# Fitting a minibinder to a bacterial response regulator

A tryptophan, the largest of the amino acids, sits beside a tyrosine on one helix of our target, a bacterial two-component system response regulator. The site also takes in a strand and a second helix. All structures and binding effects here come from computation, not measurement.

The target: MGNSLDQVVLLLAEDDDDDYFITVDALKEIGLDQCVRRVKDGEDLMNYLLHNPPYESPDSSPVPDLIFLDLNMPKKDGREALKEIKANESLKKIPIIIFTTSNSPDDIASTYKYGANSYIQKPDSFDQFISLFQTVQNYWLDKVKLPTSKN

The starting minibinder: MHIVVDRDSVEEAFRVLEENNEKGTVVEFEVPYDDDIIDEVYRRQEEFERETGKKAIVFKMPVERDGEERYRIFLFIL

This is the structural model for those sequences.
């Protein structure tokens, strides 16, 4: 179990391996690739967050500082997972960035209605992936985590 | 550049964003906890992106000020 306040957990809910690999590659460019954990669908995401099998150990499912949530996933999609997370008093404080290829106005409106902190259409270029994660590092991880987790 | 808009005005926040729309600009403001105001923020985000061709990220956080819930909002040019 890590006791470091500098240890960041980014949870990526993403079923597409290509999108996962691009994301990890962008995180490598800014030194955050060791902070990412992946779940592959909404059912897996809920098991992680609730510490259900196979995530019974806290070491296997550390609480995320930030969730990147794709909407289009098998079994339980991201829309369903978002609703469940934000309806749960223990989980609703975790910041959620919707990170998806969808630019549907209905998806945008409904996800922020259910409490998403941001909605980001996946970028078209690797440079934009890097820029996004630099922004996450510089502004959102510090501003979201430090006032609540501190010292 | 990080600009704080000191009024509960979505219109002013987006005007400031338009006037300072270079990559990496951050505009921060607060609004009351109100779904209609959040709807306006997302409508103006869509308008901004359509009119400028640039991506704008909205990040909203609930915060509490003097016992009242508010939204702290960041607008970021990607």
């Amino acid at each position: 179990m890590g006791n470091s306040l500098d240890q960041v957990v980014l949870l990526l809910a993403e079923d597409d391996d290509d999108d996962y690999f691009i994301t990890v590659d962008a995180l490598k460019e800014i030194g955050l690739d060791q902070c990412v954990r992946r779940v592959k669908d909404g059912e897996d995401l809920m098991n992680y967050l609730l510490h259900n099998p196979p995530y019974e150990s806290p070491d296997s499912s550390p609480v995320p500082d930030l969730i990147f949530l794709d909407l289009n996933m098998p079994k339980k999609d991201g829309r369903e997972a978002l609703k469940e997370i934000k309806a749960n008093e223990s989980l609703k404080k975790i910041p959620i960035i919707i990170f998806t290829t969808s630019n549907s106005p209905d998806d945008i409106a409904s996800t922020y209605k259910y409490g998403a902190n941001s909605y980001i259409q996946k970028p078209d270029s690797f440079d934009q992936f890097i820029s996004l994660f630099q922004t996450v590092q510089n502004y959102w991880l510090d501003k979201v985590k430090l006032p609540t987790s501190k010292n | 550049m990080h600009i704080v808009v000191d009024r509960d005005s979505v219109e002013e926040a987006f005007r400031v964003l338009e006037e300072n729309n270079e990559k990496g600009t951050v505009v921060e403001f607060e609004v009351p906890y109100d779904d209609d105001i959040i709807d306006e923020v997302y409508r103006r985000q869509e308008e901004f992106e359509r009119e400028t061709g640039k991506k704008a990220i909205v990040f909203k956080m609930p915060v509490e000020r003097d016992g009242e819930e508010r939204y702290r909002i960041f607008l970021f040019i990607l």

The binder has 78 residues, so any higher number belongs to the target. Each mutant is made from the working design, our best so far, and compared with it.

## 1. F59E

Binder F59, on the third strand, packs against target I97, N117, S118 and W140. How would binding shift with F59E?

It would probably weaken greatly, and no reliable complex emerges. A carboxylate is likely a poor substitute for a ring in this largely nonpolar spot.

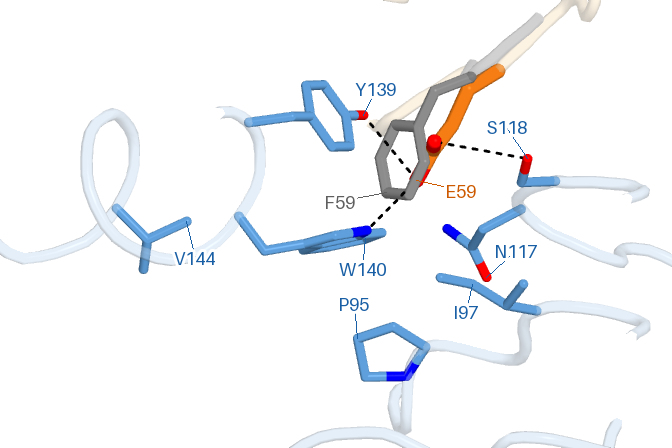
F59E near target I97, N117 and W140, with the old side chain gray, the new one orange and target residues blue. In every panel, a dashed line is a polar contact in that particular model; the text goes by what most predictions agree on, which may be fewer bonds.

## 2. R72Q

R72, on the fourth strand, has no steady target contact. Does R72Q increase binding, decrease it or leave it unchanged?

The prediction is essentially unchanged. Glutamine only grazes target K143, suggesting a peripheral position.

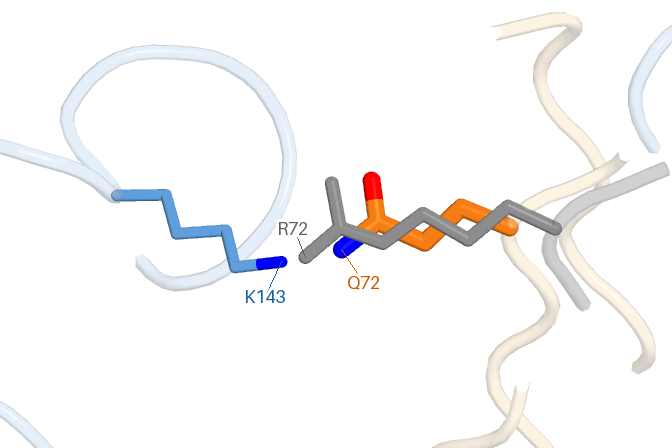
R72Q beside target K143.

## 3. Y42D/K60A/L78E

Helical Y42 rests on target Y112. K60, on the third strand, packs against Y112 and N117 and hydrogen-bonds to A116 and N117. Terminal L78 touches S131 and L132. What happens with Y42D/K60A/L78E?

Predicted binding falls steeply, with no credible pose. Trading packing groups for acids and a methyl probably costs too much, though we cannot apportion blame.

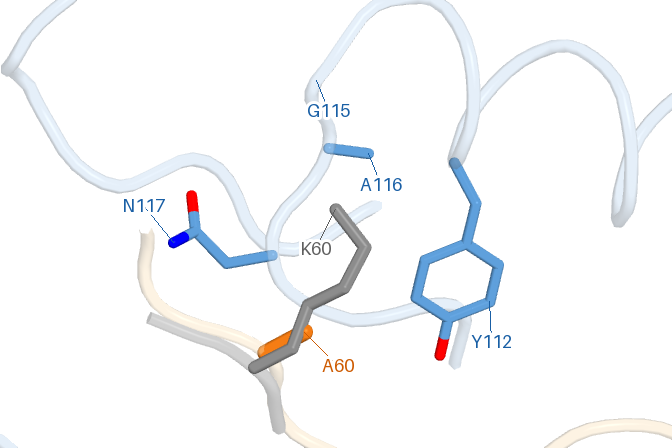
K60A near target Y112, A116 and N117.

## 4. Q45R/F74M/L78M

Helical Q45 and strand residue F74 lack steady contacts, while L78 meets target S131 and L132. How would Q45R/F74M/L78M shift binding?

It would probably not shift. M74 packs against Y139 and W140, R45 and M78 touch only lightly, and binder K23 loses its hydrogen bond to S131. Gains and losses may cancel.

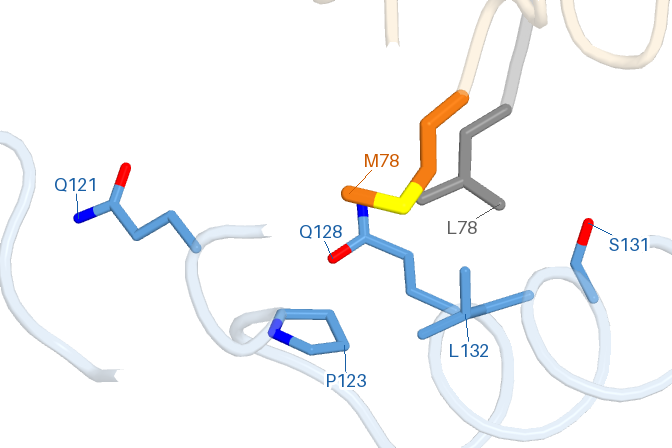
L78M near target Q121, P123 and L132.

## 5. Y42L/M61E/F76M

Y42 lies against target Y112, third-strand M61 brushes N117 and V144, and fourth-strand F76 packs on T135. Is binding with Y42L/M61E/F76M increased, decreased or unchanged?

It is predicted to increase, and this becomes the working design. L42 meets both I108 and Y112, M76 settles against Y139, and E61 merely grazes N117, while F59 leaves I97. Aliphatic chains may fit these target rings better, but no replacement is tested alone.

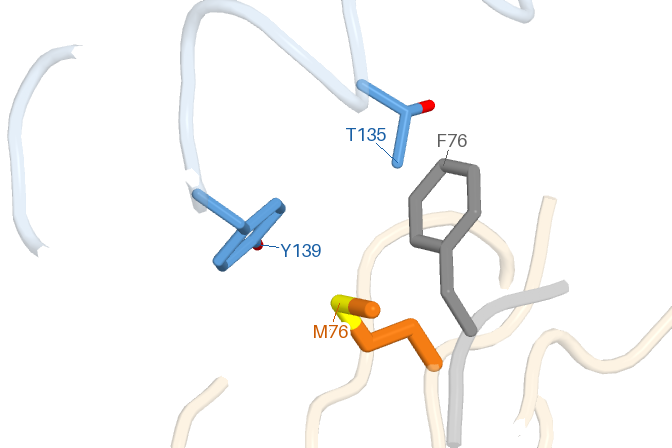
F76M near target T135 and Y139.

## 6. K60R

K60 now hydrogen-bonds to the backbone of target Y112, A116 and N117, and packs against Y112 and N117. What happens with K60R?

Binding likely stays put. Arginine keeps these contacts, presumably because it too has a long stem and a hydrogen-donating tip.

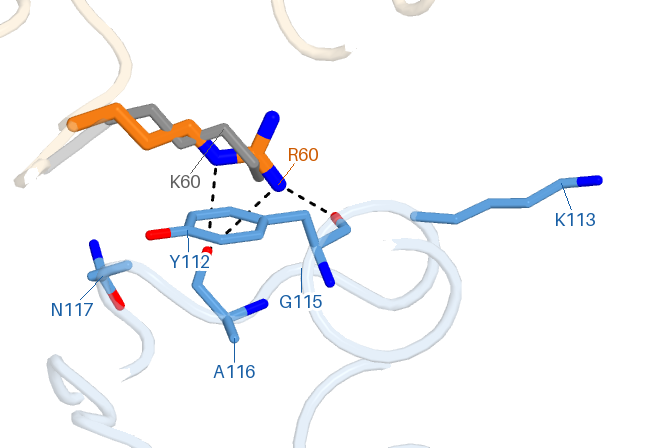
K60R near target Y112, A116 and N117.

## 7. G24V

G24, on the second strand, makes no lasting target contact. Would G24V shift binding?

Little change is expected. Valine finds no partner either.

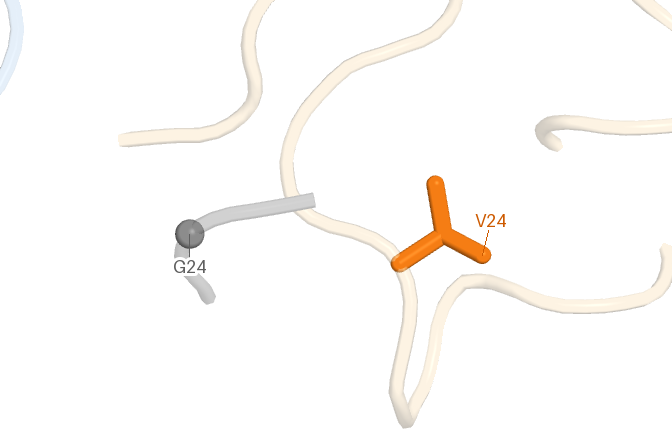
G24V, with the old binder overlaid on the new pose and no target residue close enough to draw.

## 8. E18N

E18, on the first helix, is also off the interface. Does E18N raise binding, lower it or neither?

Neither, by prediction. Asparagine stays clear of the target, and binder I38 slips off Y112 at no apparent cost.

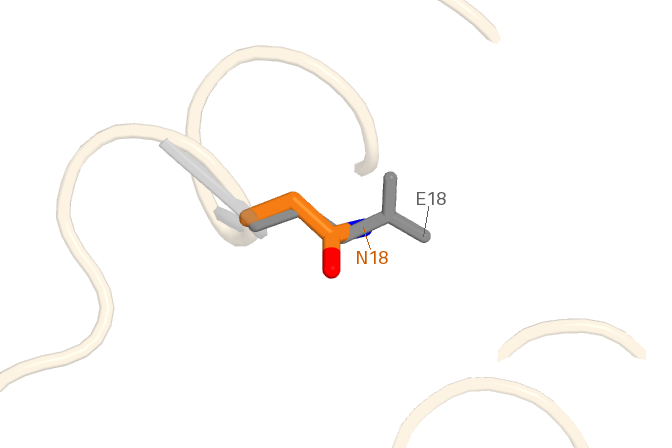
E18N, with no target residue near enough to show.

## 9. K23R/V58A/K60R

Loop residue K23 brushes target S131, the backbone of V58 hydrogen-bonds to Y112 and S118, and K60 holds Y112, A116 and N117. What happens with K23R/V58A/K60R?

Binding likely goes down. Yet R23 gains a salt bridge to D127 and the other two keep their bonds, so contacts do not explain it. K60R alone is tolerated, and alanine may support the strand less well than valine.

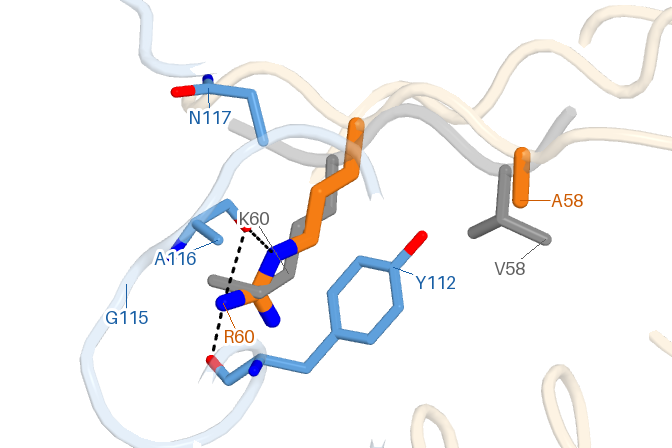
K60R and V58A near target Y112, A116 and N117.

## 10. K55E

K55, in a loop, only skims target Q121. How would binding respond to K55E?

It would probably hold steady. The contact disappears, suggesting that it contributes little.

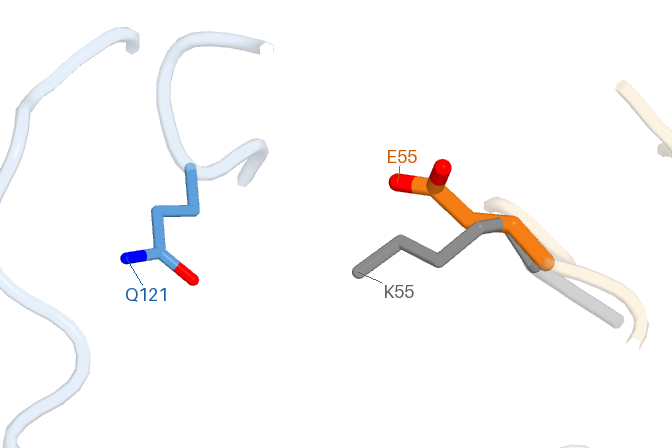
K55E beside target Q121.

## 11. D35N

D35, on the second helix, lightly touches target K113. Is binding with D35N stronger, weaker or the same?

It is modelled as about the same. Asparagine keeps that light touch, so the negative charge seems dispensable.

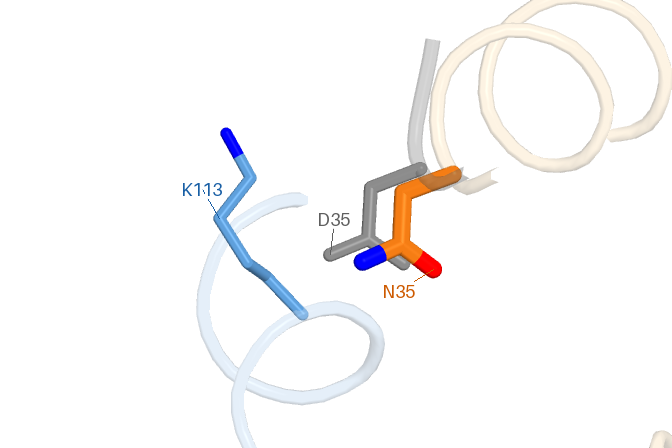
D35N beside target K113.

## 12. V26F/L42E/E61H

Second-strand V26 packs against target Y139, L42 against I108 and Y112, and E61 brushes N117. What happens with V26F/L42E/E61H?

Binding likely drops sharply. F26 and H61 keep their partners, but E42 loses I108, and Y112 loses its packing with binder I38 and its hydrogen bonds to V58 and K60. An acid on this nonpolar patch is a plausible cause, though not an isolated one.

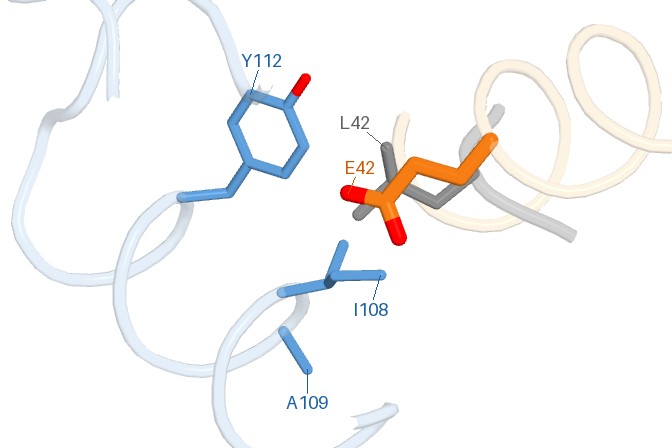
L42E near target I108, A109 and Y112.

## 13. D35Q/F59N/K60R

D35 grazes target K113, F59 packs against N117 and W140, and K60 holds Y112, A116 and N117. How would D35Q/F59N/K60R shift binding?

It would likely weaken. N59 still meets W140 and hydrogen-bonds to S118 and Y139, but binder V26 leaves Y139. Q35 touches only lightly and K60R is tolerated alone, so the missing ring is the main suspect.

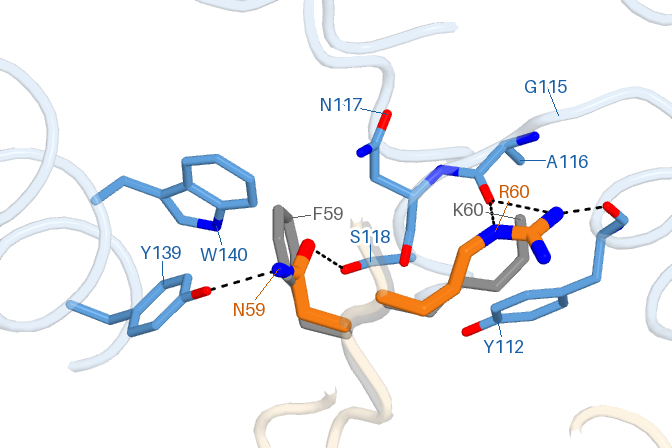
F59N and K60R near target Y112, N117, Y139 and W140.

## 14. L78N

L78 now rests against target T135. Does L78N increase binding, decrease it or leave it unchanged?

An increase is predicted, and we carry this mutant forward as the working design. Asparagine hydrogen-bonds to S131 and T135. Both bear hydroxyls, which probably suit a neutral amide better than a hydrocarbon.

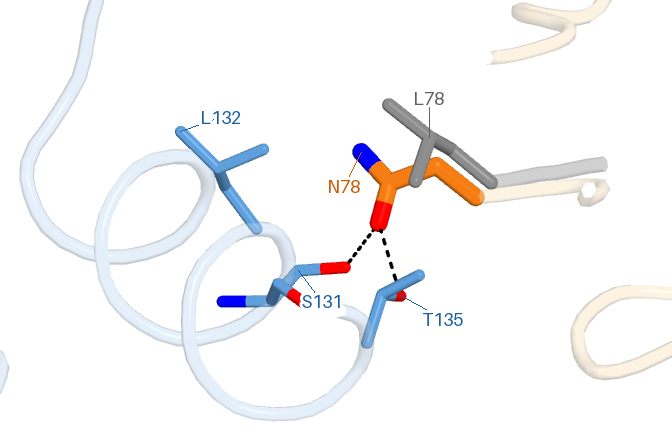
L78N near target S131, L132 and T135.

## 15. F59K

F59 still lies against target N117 and W140. What happens with F59K?

Predicted binding plunges, leaving no dependable pose. As with glutamate, burying a charge in place of the ring is probably costly.

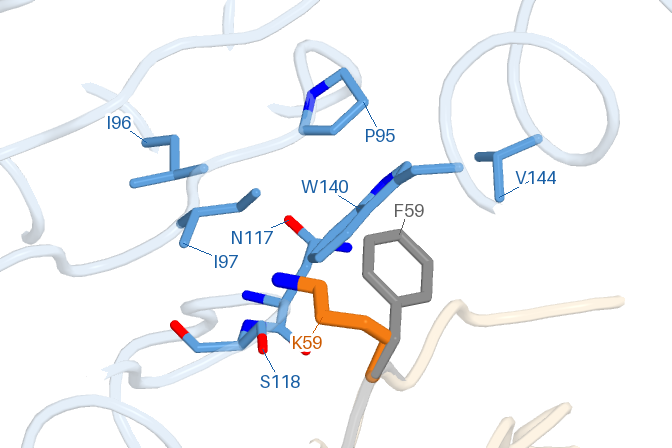
F59K overlaid on the earlier design's pose, near target I97, N117 and W140.

## 16. P62V

P62, farther along the third strand, has no steady target partner. How would P62V shift binding?

Probably hardly at all. Valine also stays out of contact.

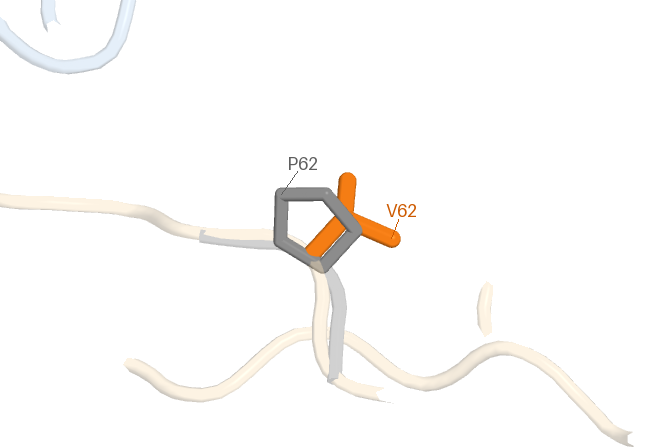
P62V, with no target residue close enough to draw.

## 17. V58R/F59K/K60L

V58, F59 and K60 run along target Y112, A116, N117, S118 and W140. Does V58R/F59K/K60L raise binding, lower it or neither?

The predicted loss is large, with no trustworthy complex. F59K does this by itself, so we learn little about its neighbours.

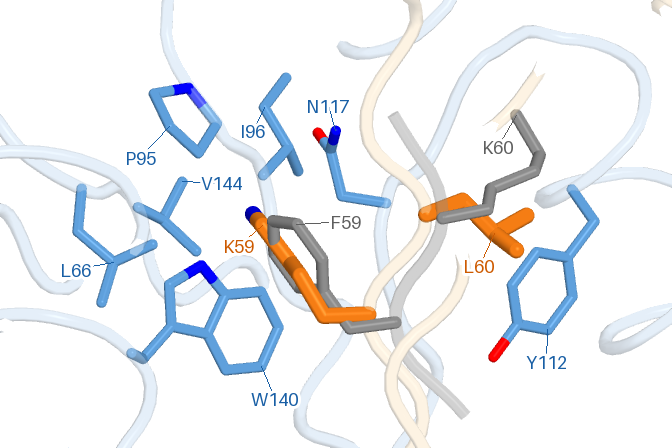
F59K and K60L overlaid on the earlier design's pose, near target Y112, N117 and W140.

## 18. F59L

We return to F59, packed against target N117 and W140. What happens with F59L?

Binding likely declines. Leucine keeps W140 but loses N117, and binder K60 loses its hydrogen bond to A116. Being nonpolar seems insufficient, and the broad, flat ring probably fills the space better.

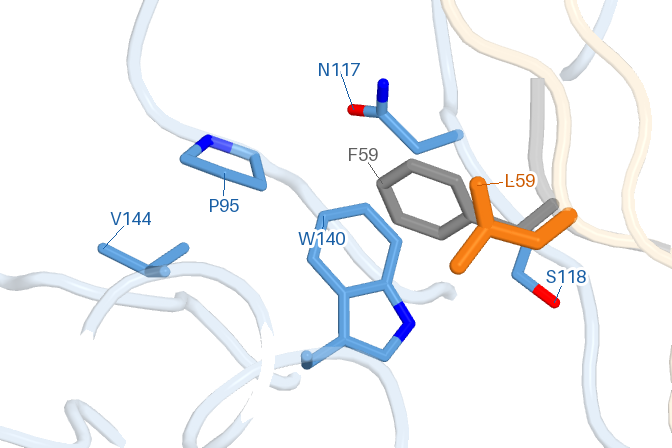
F59L near target N117, S118 and W140.

## 19. G24I/F59T/K60W

G24 has no steady contact, F59 meets target N117 and W140, and K60 holds Y112, A116 and N117. How would G24I/F59T/K60W shift binding?

It would probably weaken greatly. The pose moves: W60 spreads onto S118 and Y119, T59 keeps only W140, I24 finds no partner, and binder L42 and V58 lose Y112. A smaller residue at 59 and a bulkier one at 60 may together unseat the strand.

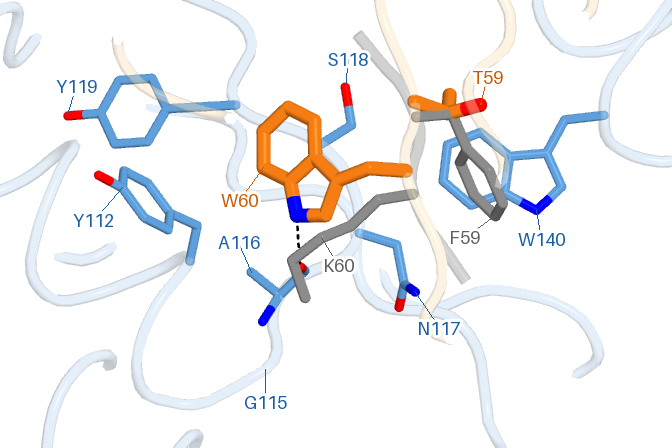
F59T and K60W near target Y112, N117, Y119 and W140.

## What does this target want?

The best design overall is Y42L/M61E/F76M/L78N. It has a confidently modelled interface and is predicted to bind far better than the start.

Its sequence: MHIVVDRDSVEEAFRVLEENNEKGTVVEFEVPYDDDIIDEVLRRQEEFERETGKKAIVFKEPVERDGEERYRIFLMIN

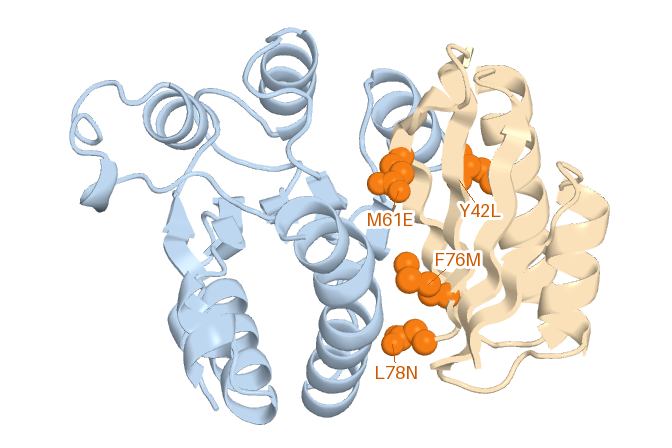
The final complex, with the target pale blue, the binder pale orange and side chains that differ from the start as orange spheres.

The predictions favor a binder strand whose backbone, at V58 and K60, hydrogen-bonds to target Y112, N117 and S118, with I57 packed against I120. Position 59 wants phenylalanine against W140, since every mutant that replaces it fares worse. Position 60 suits lysine or arginine, which can lie along Y112 and donate hydrogen bonds to the target backbone.

Around this core, the models favor nonpolar side chains on the target's tyrosines: L42 on Y112, and V26 and M76 on Y139, although L42 and M76 arrive together and share their credit with E61. At the edge, a neutral amide at 78 suits S131 and T135, with K23 also bonding to S131.

The predictions argue against charged or smaller residues at 59 and, less certainly, against acids at 42 or tryptophan at 60. Single replacements at 18, 24, 35, 55, 62 and 72 make little computed difference.